# Reading an Acidic Patch: A Nanobody on a Peroxiredoxin

What does a binder meet when it settles on this protein? It finds a patch built from helix faces, strand edges and a loop, where glutamates sit among greasy side chains, with a histidine and an arginine nearby. The target is a peroxiredoxin from Zhihengliuella, a member of a family of enzymes that break down peroxides. The binder is a nanobody, which reaches the patch with its three variable loops, CDR1, CDR2 and CDR3.

Structures and outcomes alike are computed here; no affinity has been measured.

Target sequence: MKLLVPGTRVPDFELTTTHGERMTSAEMPASYLLVFYPFAFSRVCTAELRELQEHLADMHDRDVEIFGVSVDHKFALRAYAEQEGLEFALLADFWPHGATAQQFGCFDADAGRALRATYLVRKGRIVDAFSSAAGEARPWSRYEQALERAA

Starting nanobody sequence: EVQLVESGGGLVQPGGSLRLSCAASGFIGYNIAIAWFRQAPGKEREGVSGIRVRLGIPYYADSVKGRFTISSDNAKNTVYLQMNSLRPEDTAVYYCARLLSISDDIDWESSVRYWGKGTLVTVSS

Structure prediction before any mutation:
Amino acid sequence: MKLLVPGTRVPDFELTTTHGERMTSAEMPASYLLVFYPFAFSRVCTAELRELQEHLADMHDRDVEIFGVSVDHKFALRAYAEQEGLEFALLADFWPHGATAQQFGCFDADAGRALRATYLVRKGRIVDAFSSAAGEARPWSRYEQALERAA
Amino acid sequence: EVQLVESGGGLVQPGGSLRLSCAASGFIGYNIAIAWFRQAPGKEREGVSGIRVRLGIPYYADSVKGRFTISSDNAKNTVYLQMNSLRPEDTAVYYCARLLSISDDIDWESSVRYWGKGTLVTVSS
């Protein structure tokens, strides 16, 4: 895994919402977290996404939107969001498979899935990037650190 | 706690207009939709119109297309249903609902997370 460095322009990407709409890099809000995760329904991924949901209002008040990204198909992500009560968008990196994760340096080609990488993007540029090991959740303190660096 | 408060119901003559309002807890997440359902006496509740509030994407039942318009004011966390050219068959209790998804290929009611208490609309001479 080789994450893009702070200061880098965000790659031109195209992702799909759970309803089939395009979400391109140009259409993203000014400030957002792009949270890559391996797969819907796995234990560590679900715990992480539930924590993001708990902080959703606080992030929104700080003008930061949250987007989750995995290789799952949009219908799987729609069912997942429904099951887990996730109000922030889960974006499908399904086809070309993992293309966006690859642009961000966080695609595991041997396993066919995203790694646990988070990017904070502001005005089209990466402000911070961090990751955790496959079995380890990203700690909330690292999210707070990223937001403080952006301040 | 999520709350949904409908207003704007009442008695109106056929051909008249009403505007329903649904004041809701914040429209923060991109997944959130607000939809109107209605239930006439002796009938099953049916979806009327809905909107994905952050994206502004509206949905309409065939029976109301061209007569009803849904909109959102996200600054006020309020969804409006403008009902024009009202007919006696539009008489029902109208419920506001909060959903996590809405599409043409699923039953909207299955995605409802929270219901409002309802507001009565009567279309009669």
């Amino acid at each position: 895994m080789k994450l893009l460095v702070p200061g880098t322009r965000v790659p031109d990407f195209e992702l799909t919402t759970t309803h089939g709409e395009r979400m391109t890099s140009a259409e993203m809000p000014a400030s957002y977290l792009l949270v890559f995760y391996p797969f819907a329904f796995s234990r560590v991924c679900t715990a992480e996404l539930r924590e993001l949901q708990e902080h959703l209002a606080d992030m929104h008040d700080r003008d930061v939107e949250i987007f989750g990204v995995s290789v799952d198909h949009k219908f799987a992500l729609r069912a997942y969001a429904e099951q887990e009560g996730l109000e922030f968008a889960l974006l499908a990196d399904f086809w070309p498979h993992g293309a966006t994760a690859q642009q961000f340096g966080c695609f595991d080609a041997d396993a066919g899935r995203a790694l646990r990488a988070t990017y904070l993007v502001r005005k089209g540029r990466i402000v911070d990037a961090f990751s955790s090991a496959a079995g380890e959740a990203r700690p909330w303190s690292r999210y707070e650190q990223a937001l403080e660096r952006a301040a | 706690e999520v709350q949904l408060v409908e207003s704007g119901g009442g008695l109106v003559q056929p051909g008249g207009s009403l505007r329903l309002s649904c004041a809701a807890s914040g429209f923060i997440g991109y997944n959130i939709a607000i939809a109107w359902f209605r239930q006439a006496p002796g009938k099953e509740r049916e979806g009327v119109s809905g909107i994905r509030v952050r994206l502004g994407i509206p949905y309409y039942a065939d029976s109301v297309k061209g007569r009803f318009t849904i909109s959102s004011d996200n600054a006020k966390n309020t969804v409006y249903l403008q009902m024009n050219s009202l007919r006696p068959e539009d008489t029902a209790v109208y419920y506001c609902a909060r959903l996590l998804s809405i599409s043409d290929d699923i039953d909207w009611e299955s995605s409802v997370r929270y219901w409002g208490k309802g507001t009565l609309v009567t279309v009669s001479s």

Numbering runs sequentially along each chain. In the starting model, CDR1 covers target residues L56, A57, H60, E65, F67 and the loop from L86 to F88. CDR2 faces the target's H19, E21 and E65. CDR3 lies along R78, E82, G85 and E87. This design is the first reference, and each candidate is compared with the reference of its moment.

## 1. Y30→D + I102→R

Q: In the binder's CDR1, an aromatic tyrosine becomes a small acid; in CDR3, a greasy isoleucine becomes a charged arginine. What happens?

A: The modelled interface deteriorates badly, and the reference stays. Y30 had rested against the target's E65 and F67 and paired backbone to backbone with E87, while the backbone of I102 bonded to H19. The candidate's placement is too uncertain to show what replaces these contacts. A likely factor is that D30 puts a negative charge near E65, where an aromatic ring had been.

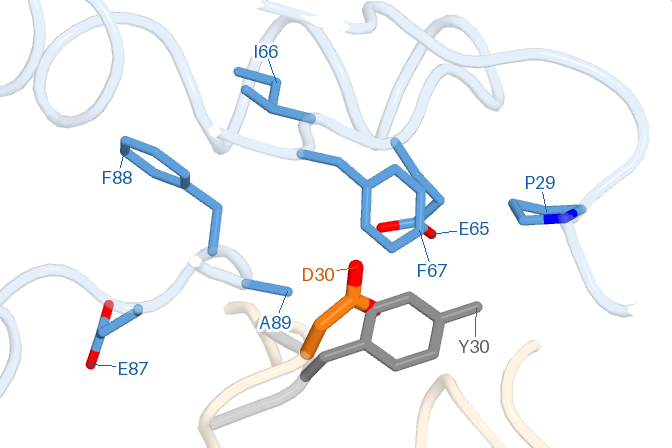
Close-up of Y30→D with target residues E65, F67 and E87; the old side chain is gray, the new one orange and the target blue. In every panel, a dashed line is a polar contact in that particular model; the text follows the consensus of the predictions, so the two can differ.

## 2. N31→F + Y59→W

Q: What if CDR1 trades a polar asparagine for phenylalanine, while tyrosine 59, beside CDR2, becomes the larger tryptophan?

A: This candidate ranks far lower than the reference, which is kept. The N31 side chain had bonded to the backbone of the target's L86 and F88, and its own backbone paired with E87. Y59 only grazed H19. The new contacts can't be read with confidence, but phenylalanine has no polar group in its side chain to renew those hydrogen bonds, which may be part of the cost.

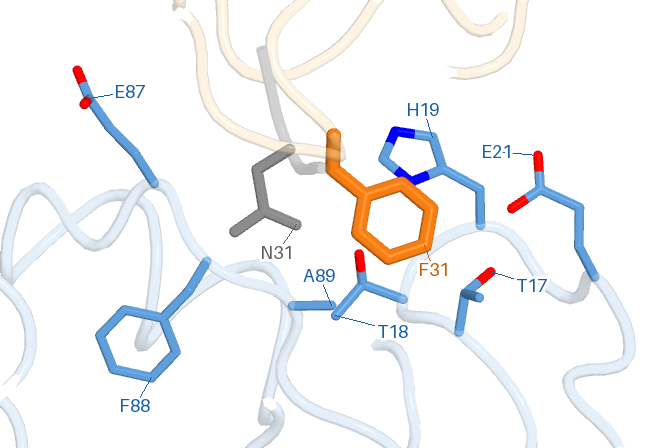
Close-up of N31→F, laid onto the earlier design's pose, with target residues E87, F88 and A89.

## 3. R52→Q + R113→Y

Q: Two arginines go, one in CDR2 and one in CDR3. Can neutral glutamine and aromatic tyrosine stand in for them?

A: Not according to the model: the interface is computed to be less favorable, a plain loss rather than a collapse, and the reference holds. Q52 still touches the target's H19, but the salt bridge from R52 to E21 is gone, as expected when a charged side chain turns neutral. Y113 bonds to E87, where R113 had bonded to the backbone of E82. Nearby, F27 replaces I28 against L56 and H60.

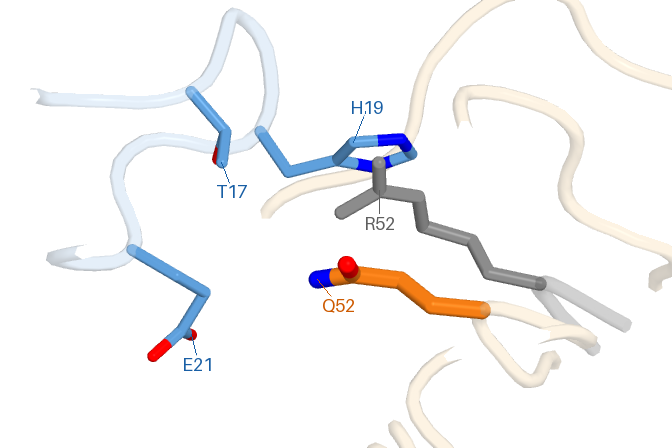
Close-up of R52→Q with target residues T17, H19 and E21.

## 4. Y30→I + R52→N

Q: Tyrosine 30 now becomes isoleucine, greasy but not aromatic, and arginine 52 becomes short, neutral asparagine. Is shape or charge missed?

A: Something is, because the candidate falls far below the unchanged reference. Y30 had covered E65 and F67 on the target, and R52 had touched H19 and bridged to E21. No trustworthy placement emerges for either newcomer. Isoleucine lacks the aromatic ring and asparagine lacks the charge, so either loss could contribute; the pair can't separate them.

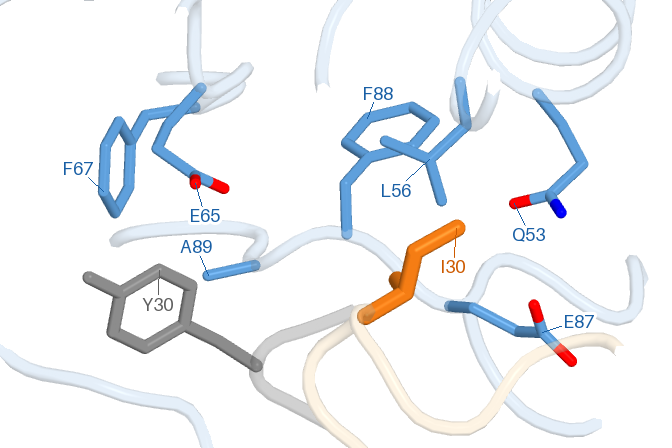
Close-up of Y30→I, laid onto the earlier design's pose, with target residues E65, F67 and E87.

## 5. N31→G + R52→K

Q: Glycine strips CDR1 position 31 of its side chain, while lysine keeps a positive charge at CDR2 position 52. Is that charge enough?

A: The combination is computed to be strongly unfavorable, and the reference remains. N31 had held the backbone of the target's L86 and F88, and R52 had bridged to E21. The model gives no reliable view of the replacements. Glycine has no side chain with which to make N31's bonds, a plausible weakness, but lysine's share of the blame is unknown.

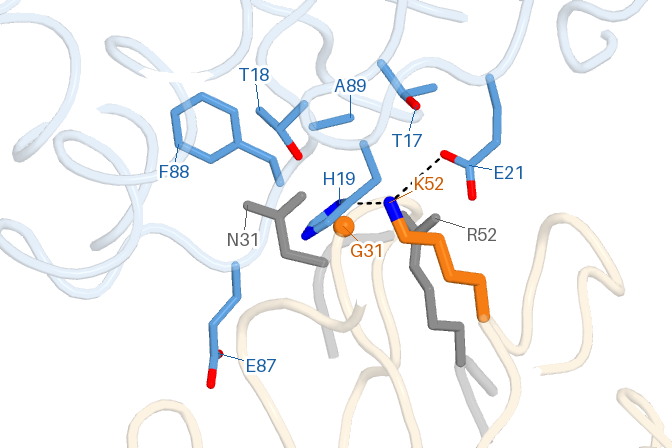
Close-up of N31→G + R52→K with target residues H19, E21, E87 and F88.

## 6. R52→H + S111→Y

Q: Histidine enters CDR2 at position 52, and a bulky tyrosine replaces a small serine in CDR3. Do two rings help?

A: The modelled interface deteriorates sharply, leaving the reference in place. H52 both touches and hydrogen-bonds to the target's H19, yet the bridge to E21 is lost. Y111 lies against E82, but the hydrogen bond S111 made there is gone. F27 again takes over from I28, on L56 and H60. Histidine is shorter than arginine and usually uncharged, which may explain the missing bridge.

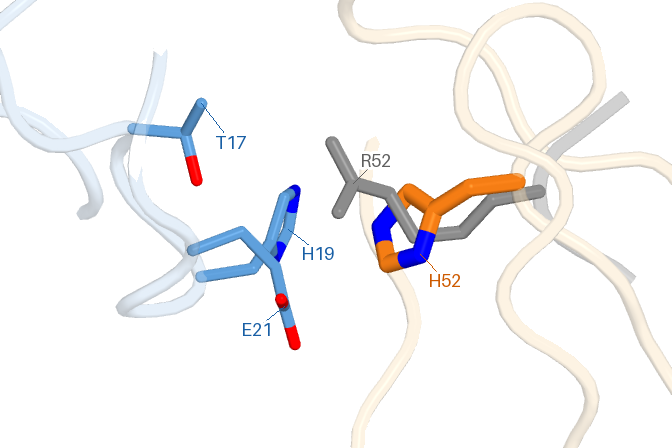
Close-up of R52→H with target residues T17, H19 and E21.

## 7. L55→N + S101→D

Q: Greasy leucine 55 in CDR2 turns polar, and serine 101 in CDR3 gains a negative charge. How does the patch respond?

A: Poorly, in the prediction: the candidate ranks far lower, and the reference is retained. L55 had only skimmed E21, whereas S101 had touched the target's R78 and bonded to E82. The altered contacts are too poorly resolved to interpret. An aspartate near E82 may suffer repulsion, although R78 close by could offset some of it.

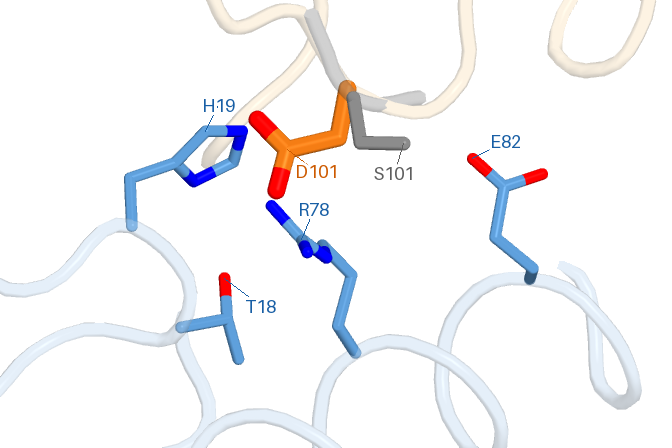
Close-up of S101→D, laid onto the earlier design's pose, with target residues H19, R78 and E82.

## 8. L55→I + R113→L

Q: Leucine 55 becomes its near twin isoleucine, and arginine 113 in CDR3 becomes greasy leucine. Is this a gentle change?

A: No, the interface is computed to be far less favorable, so the reference carries on. I55 skims the target's E21 just as L55 did. L113 keeps no lasting contact, where R113 had bonded to the backbone of E82; a greasy side chain can't make that bond. Meanwhile Y30 gains A89, and F27 reaches L56 as I28 leaves L56, A57 and H60. These shifts don't clearly explain so large a drop.

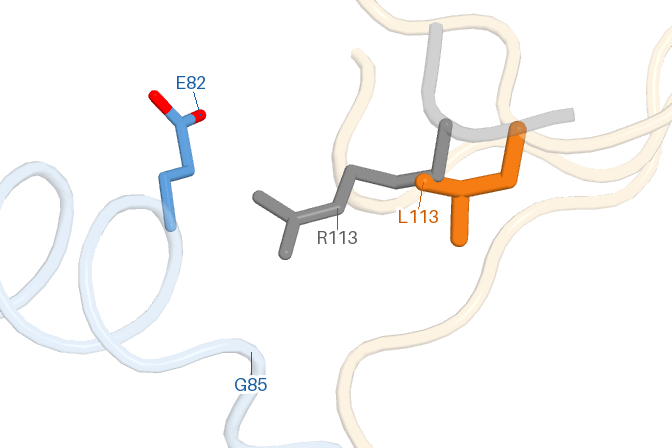
Close-up of R113→L with target residues E82 and G85.

## 9. R52→S + L55→H

Q: Both edits fall in CDR2: arginine 52 shrinks to serine, and leucine 55 becomes histidine. Can the ring make up for the lost arginine?

A: The prediction says no, by a wide margin, and the reference survives. R52 had touched H19 and bridged to E21 on the target, while L55 had only a light brush with E21. Neither replacement can be placed with confidence. Serine is too short and uncharged to renew the bridge, a probable handicap.

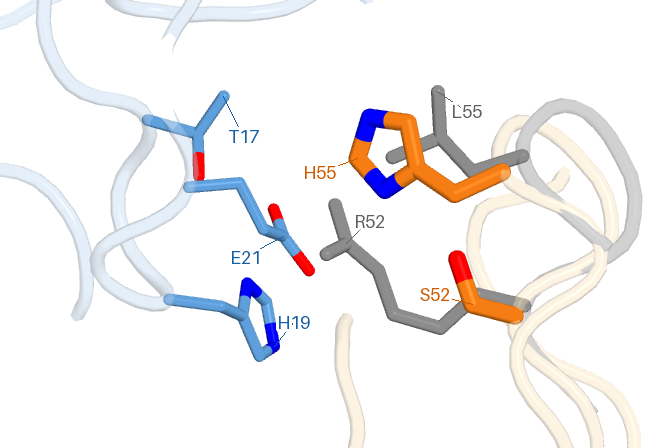
Close-up of R52→S + L55→H, laid onto the earlier design's pose, with target residues T17, H19 and E21.

## 10. S111→H + R113→D

Q: In CDR3, serine 111 becomes histidine and arginine 113 becomes aspartate, reversing its charge. What does the region around E82 make of this?

A: The modelled interface improves, and this candidate becomes the reference. H111 keeps the hydrogen bond to the target's E82 and also lies against it, perhaps because histidine is both polar and larger than serine. D113 has no lasting contact, so R113's bond to the backbone of E82 is lost without spoiling the result. F27 replaces I28 on L56 and H60, as in weaker candidates, so that swap alone doesn't mark success. Y30 also reaches P29. The credit can't be divided between the two edits.

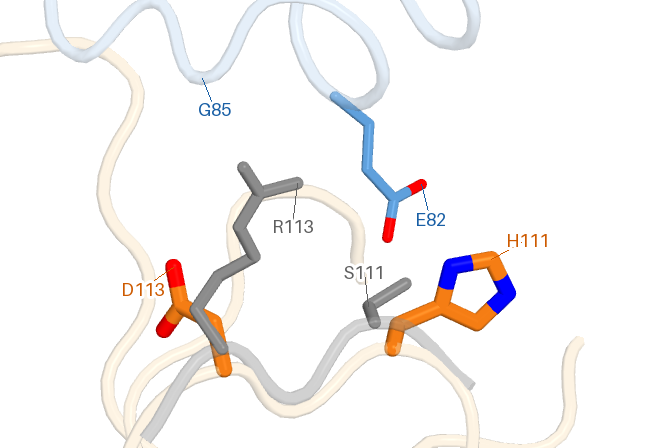
Close-up of S111→H + R113→D with target residues E82 and G85.

## 11. I57→V + S103→Q

Q: Starting from the new reference, CDR2 loses a little bulk at position 57, and CDR3 swaps small serine 103 for longer, polar glutamine. Does either matter?

A: Together they rank higher, a plain gain, and the pair is carried forward as the reference. V57 still rests on the target's E21. Q103 touches R78 and hydrogen-bonds to it, where S103 had made only slight contact; glutamine's extra length and polar end probably help. CDR1 gains too: F27 meets A57, Y30 meets A89 and N31 bonds to T18. Which edit matters more remains open.

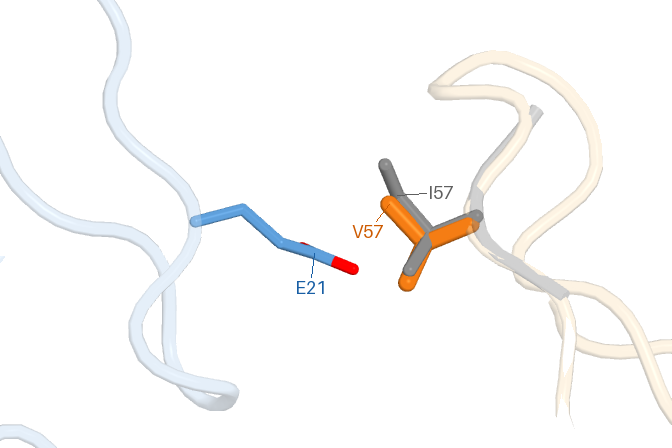
Close-up of I57→V with target residue E21.

## 12. R52→K + R54→H

Q: Two CDR2 arginines change at once, 52 to lysine and 54 to histidine. Is a positive or partly positive character sufficient?

A: The candidate is computed to be far less favorable, and the reference stays. There, R52 touches H19 and E21, bonding to the first and bridging to the second, while R54 bridges to the target's E65. The model can't settle how the substitutes sit. Histidine is usually neutral, so weaker pairing with E65 is one possible cause; lysine's charge, at least, doesn't rescue the pair.

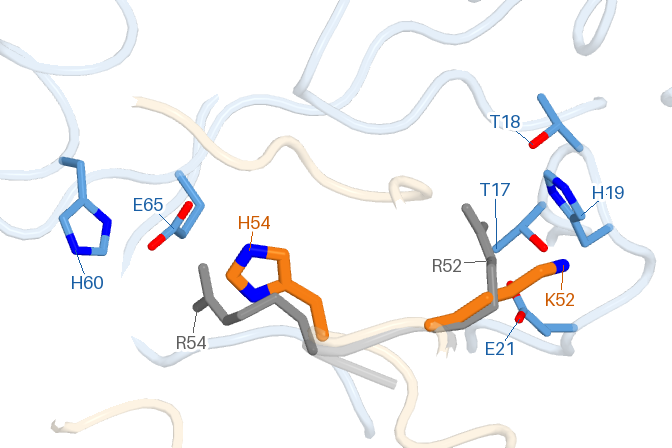
Close-up of R52→K + R54→H, laid onto the earlier design's pose, with target residues H19, E21 and E65.

## 13. R52→N + L55→R

Q: What if the arginine moves, in effect, from position 52 to position 55 of CDR2?

A: The modelled interface deteriorates severely, and the reference is untouched. The binder adopts a different pose: R55 bridges to the target's D12, while N52 holds no lasting contact. Gone are R52's links to H19 and E21 and L55's contact with E21. An arginine will pair with whichever acid it can reach, so a new salt bridge doesn't guarantee the old arrangement.

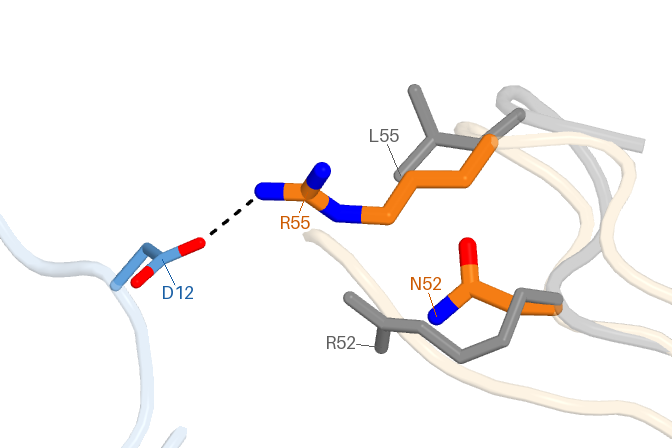
Close-up of R52→N + L55→R, with the old binder laid onto the new pose, and target residue D12.

## 14. R98→A + Q103→A

Q: Two CDR3 side chains are cut back to alanine. How much were they contributing?

A: Perhaps a good deal, since the candidate ranks far lower and the reference is kept. R98 had bridged to the target's E87, and Q103 had touched and bonded to R78. The trimmed version has no dependable placement. Alanine is small and nonpolar, so it can supply neither interaction, though the joint test doesn't say which loss weighs more.

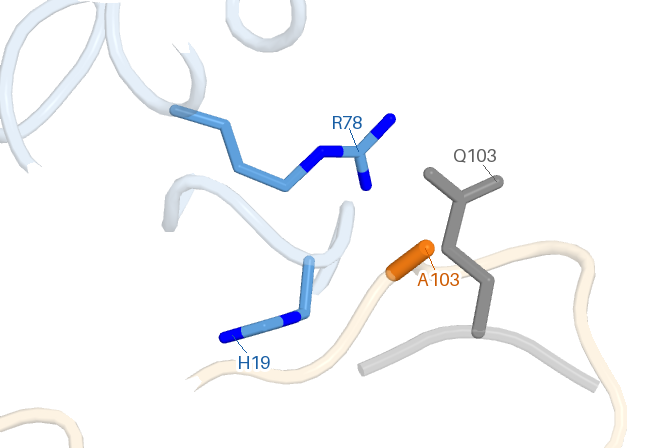
Close-up of Q103→A with target residues H19 and R78.

## 15. R52→Y + L55→Y

Q: Can a pair of tyrosines in CDR2 replace charge with aromatic surface?

A: They can't in this model: the result is strongly unfavorable, and the reference endures. Y52 touches only H19, and Y55 spreads over the target's T17, H19 and M23. In exchange, both positions lose E21, V57 leaves it too, F27 loses A57 and Y30 loses P29. Tyrosine carries no positive charge to pair with E21, a likely part of the problem.

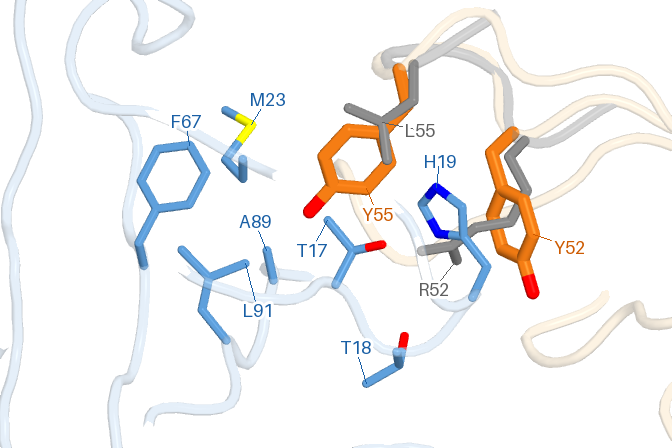
Close-up of R52→Y + L55→Y with target residues T17, H19 and M23.

## 16. L55→V + L100→Q

Q: Leucine 55 in CDR2 is shortened to valine, and leucine 100 in CDR3 becomes polar glutamine. Are these leucines interchangeable with their neighbors in size?

A: The prediction drops far below the reference, which remains. V55 merely brushes the target's E21. Q100 touches E82 but gives up G85 and E87, which L100 had also covered; a polar side chain may suit that spot less well. In CDR1, Y30 trades P29 for M23, F27 loses A57, and N31 loses its bond to the backbone of L86.

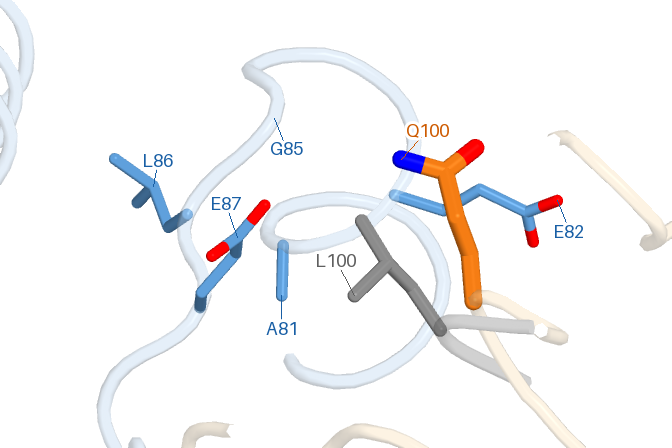
Close-up of L100→Q with target residues E82, G85 and E87.

## 17. I32→M + R52→Y

Q: Isoleucine 32 in CDR1 becomes flexible methionine, and tyrosine returns at position 52. Does a different partner change the verdict?

A: It doesn't: the interface is again computed to be much worse, and the reference persists. M32 touches the target's E87 just as I32 did. Y52 keeps H19 but loses E21, consistent with the need for a charge there. L55 shifts from E21 to M23, F27 loses A57 and Y30 loses A89. S101 gains a bond to E82, evidently not enough to compensate.

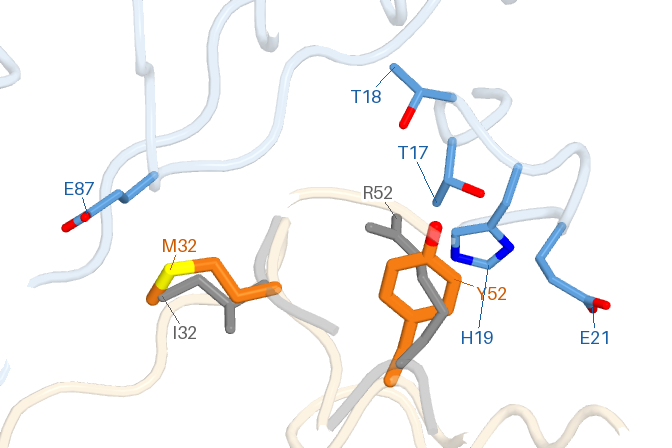
Close-up of I32→M + R52→Y with target residues H19, E21 and E87.

## 18. V57→E + L100→A

Q: Valine 57 in CDR2 becomes an acid, and leucine 100 in CDR3 shrinks to alanine. What follows?

A: The candidate ranks far lower, and the reference stands. V57 had rested on the target's E21, and L100 had covered E82, G85 and E87. The new arrangement is too uncertain to read. A glutamate facing E21 would set like charges against each other, a reasonable suspicion, while alanine offers much less surface than leucine.

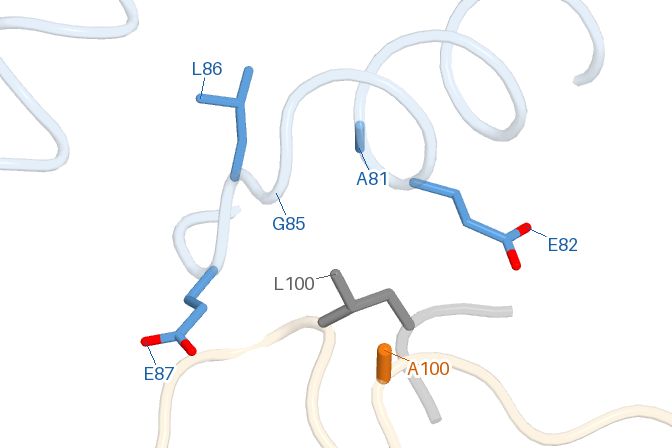
Close-up of L100→A with target residues E82, G85 and E87.

## Where the design ends

The overall best is the candidate carrying S111→H + R113→D + I57→V + S103→Q. It is predicted to be far more favorable than the starting design.

Final nanobody sequence: EVQLVESGGGLVQPGGSLRLSCAASGFIGYNIAIAWFRQAPGKEREGVSGIRVRLGVPYYADSVKGRFTISSDNAKNTVYLQMNSLRPEDTAVYYCARLLSIQDDIDWESHVDYWGKGTLVTVSS

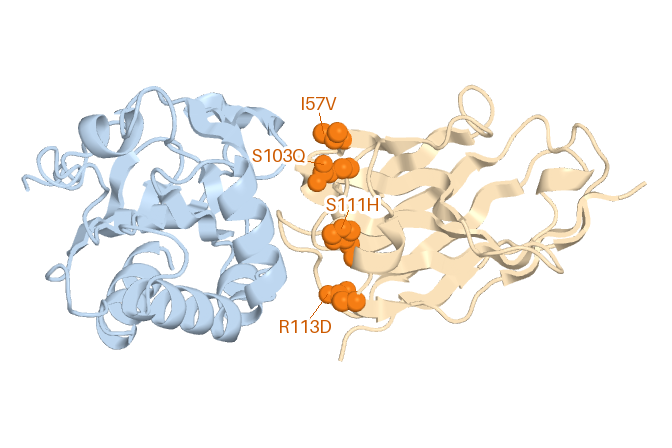
The whole final complex, with the target pale blue, the binder pale orange and the side chains that differ from the start shown as orange spheres.

## What does this target want from a binder?

Every candidate changed two residues, so these lessons are leanings, not verdicts on single edits.

The predictions favor arginine at 52, where it meets the target's H19 and E21. Glutamine, asparagine, lysine, histidine, serine and tyrosine all appeared in losing pairs. Lysine's presence on that list suggests that charge alone may not suffice. Arginines at 54 and 98, facing E65 and E87, also look worth keeping, though each was tested only once.

In CDR1, the predictions favor a large aromatic at 30, against E65 and F67, and a polar asparagine at 31, bonding to the loop around E87. At 100, a greasy leucine covers E82, G85 and E87 better than glutamine or alanine appears to. Leucine at 55 is the safer choice, but its contacts are modest and its role was never isolated.

Small or polar adjustments can pay off in CDR3. Glutamine at 103 engages R78, and histidine at 111 engages E82; both belong to improved pairs. Valine at 57 is compatible with success.

What should be avoided? Chiefly, new acids that face the target's glutamates: those at 30, 57 and 101 all came in losing pairs. Aspartate at 113 is the instructive exception, since it makes no lasting contact and sits in the best design. Position 113 therefore doesn't seem to need its original arginine, although tyrosine and leucine there fared poorly in their own pairs.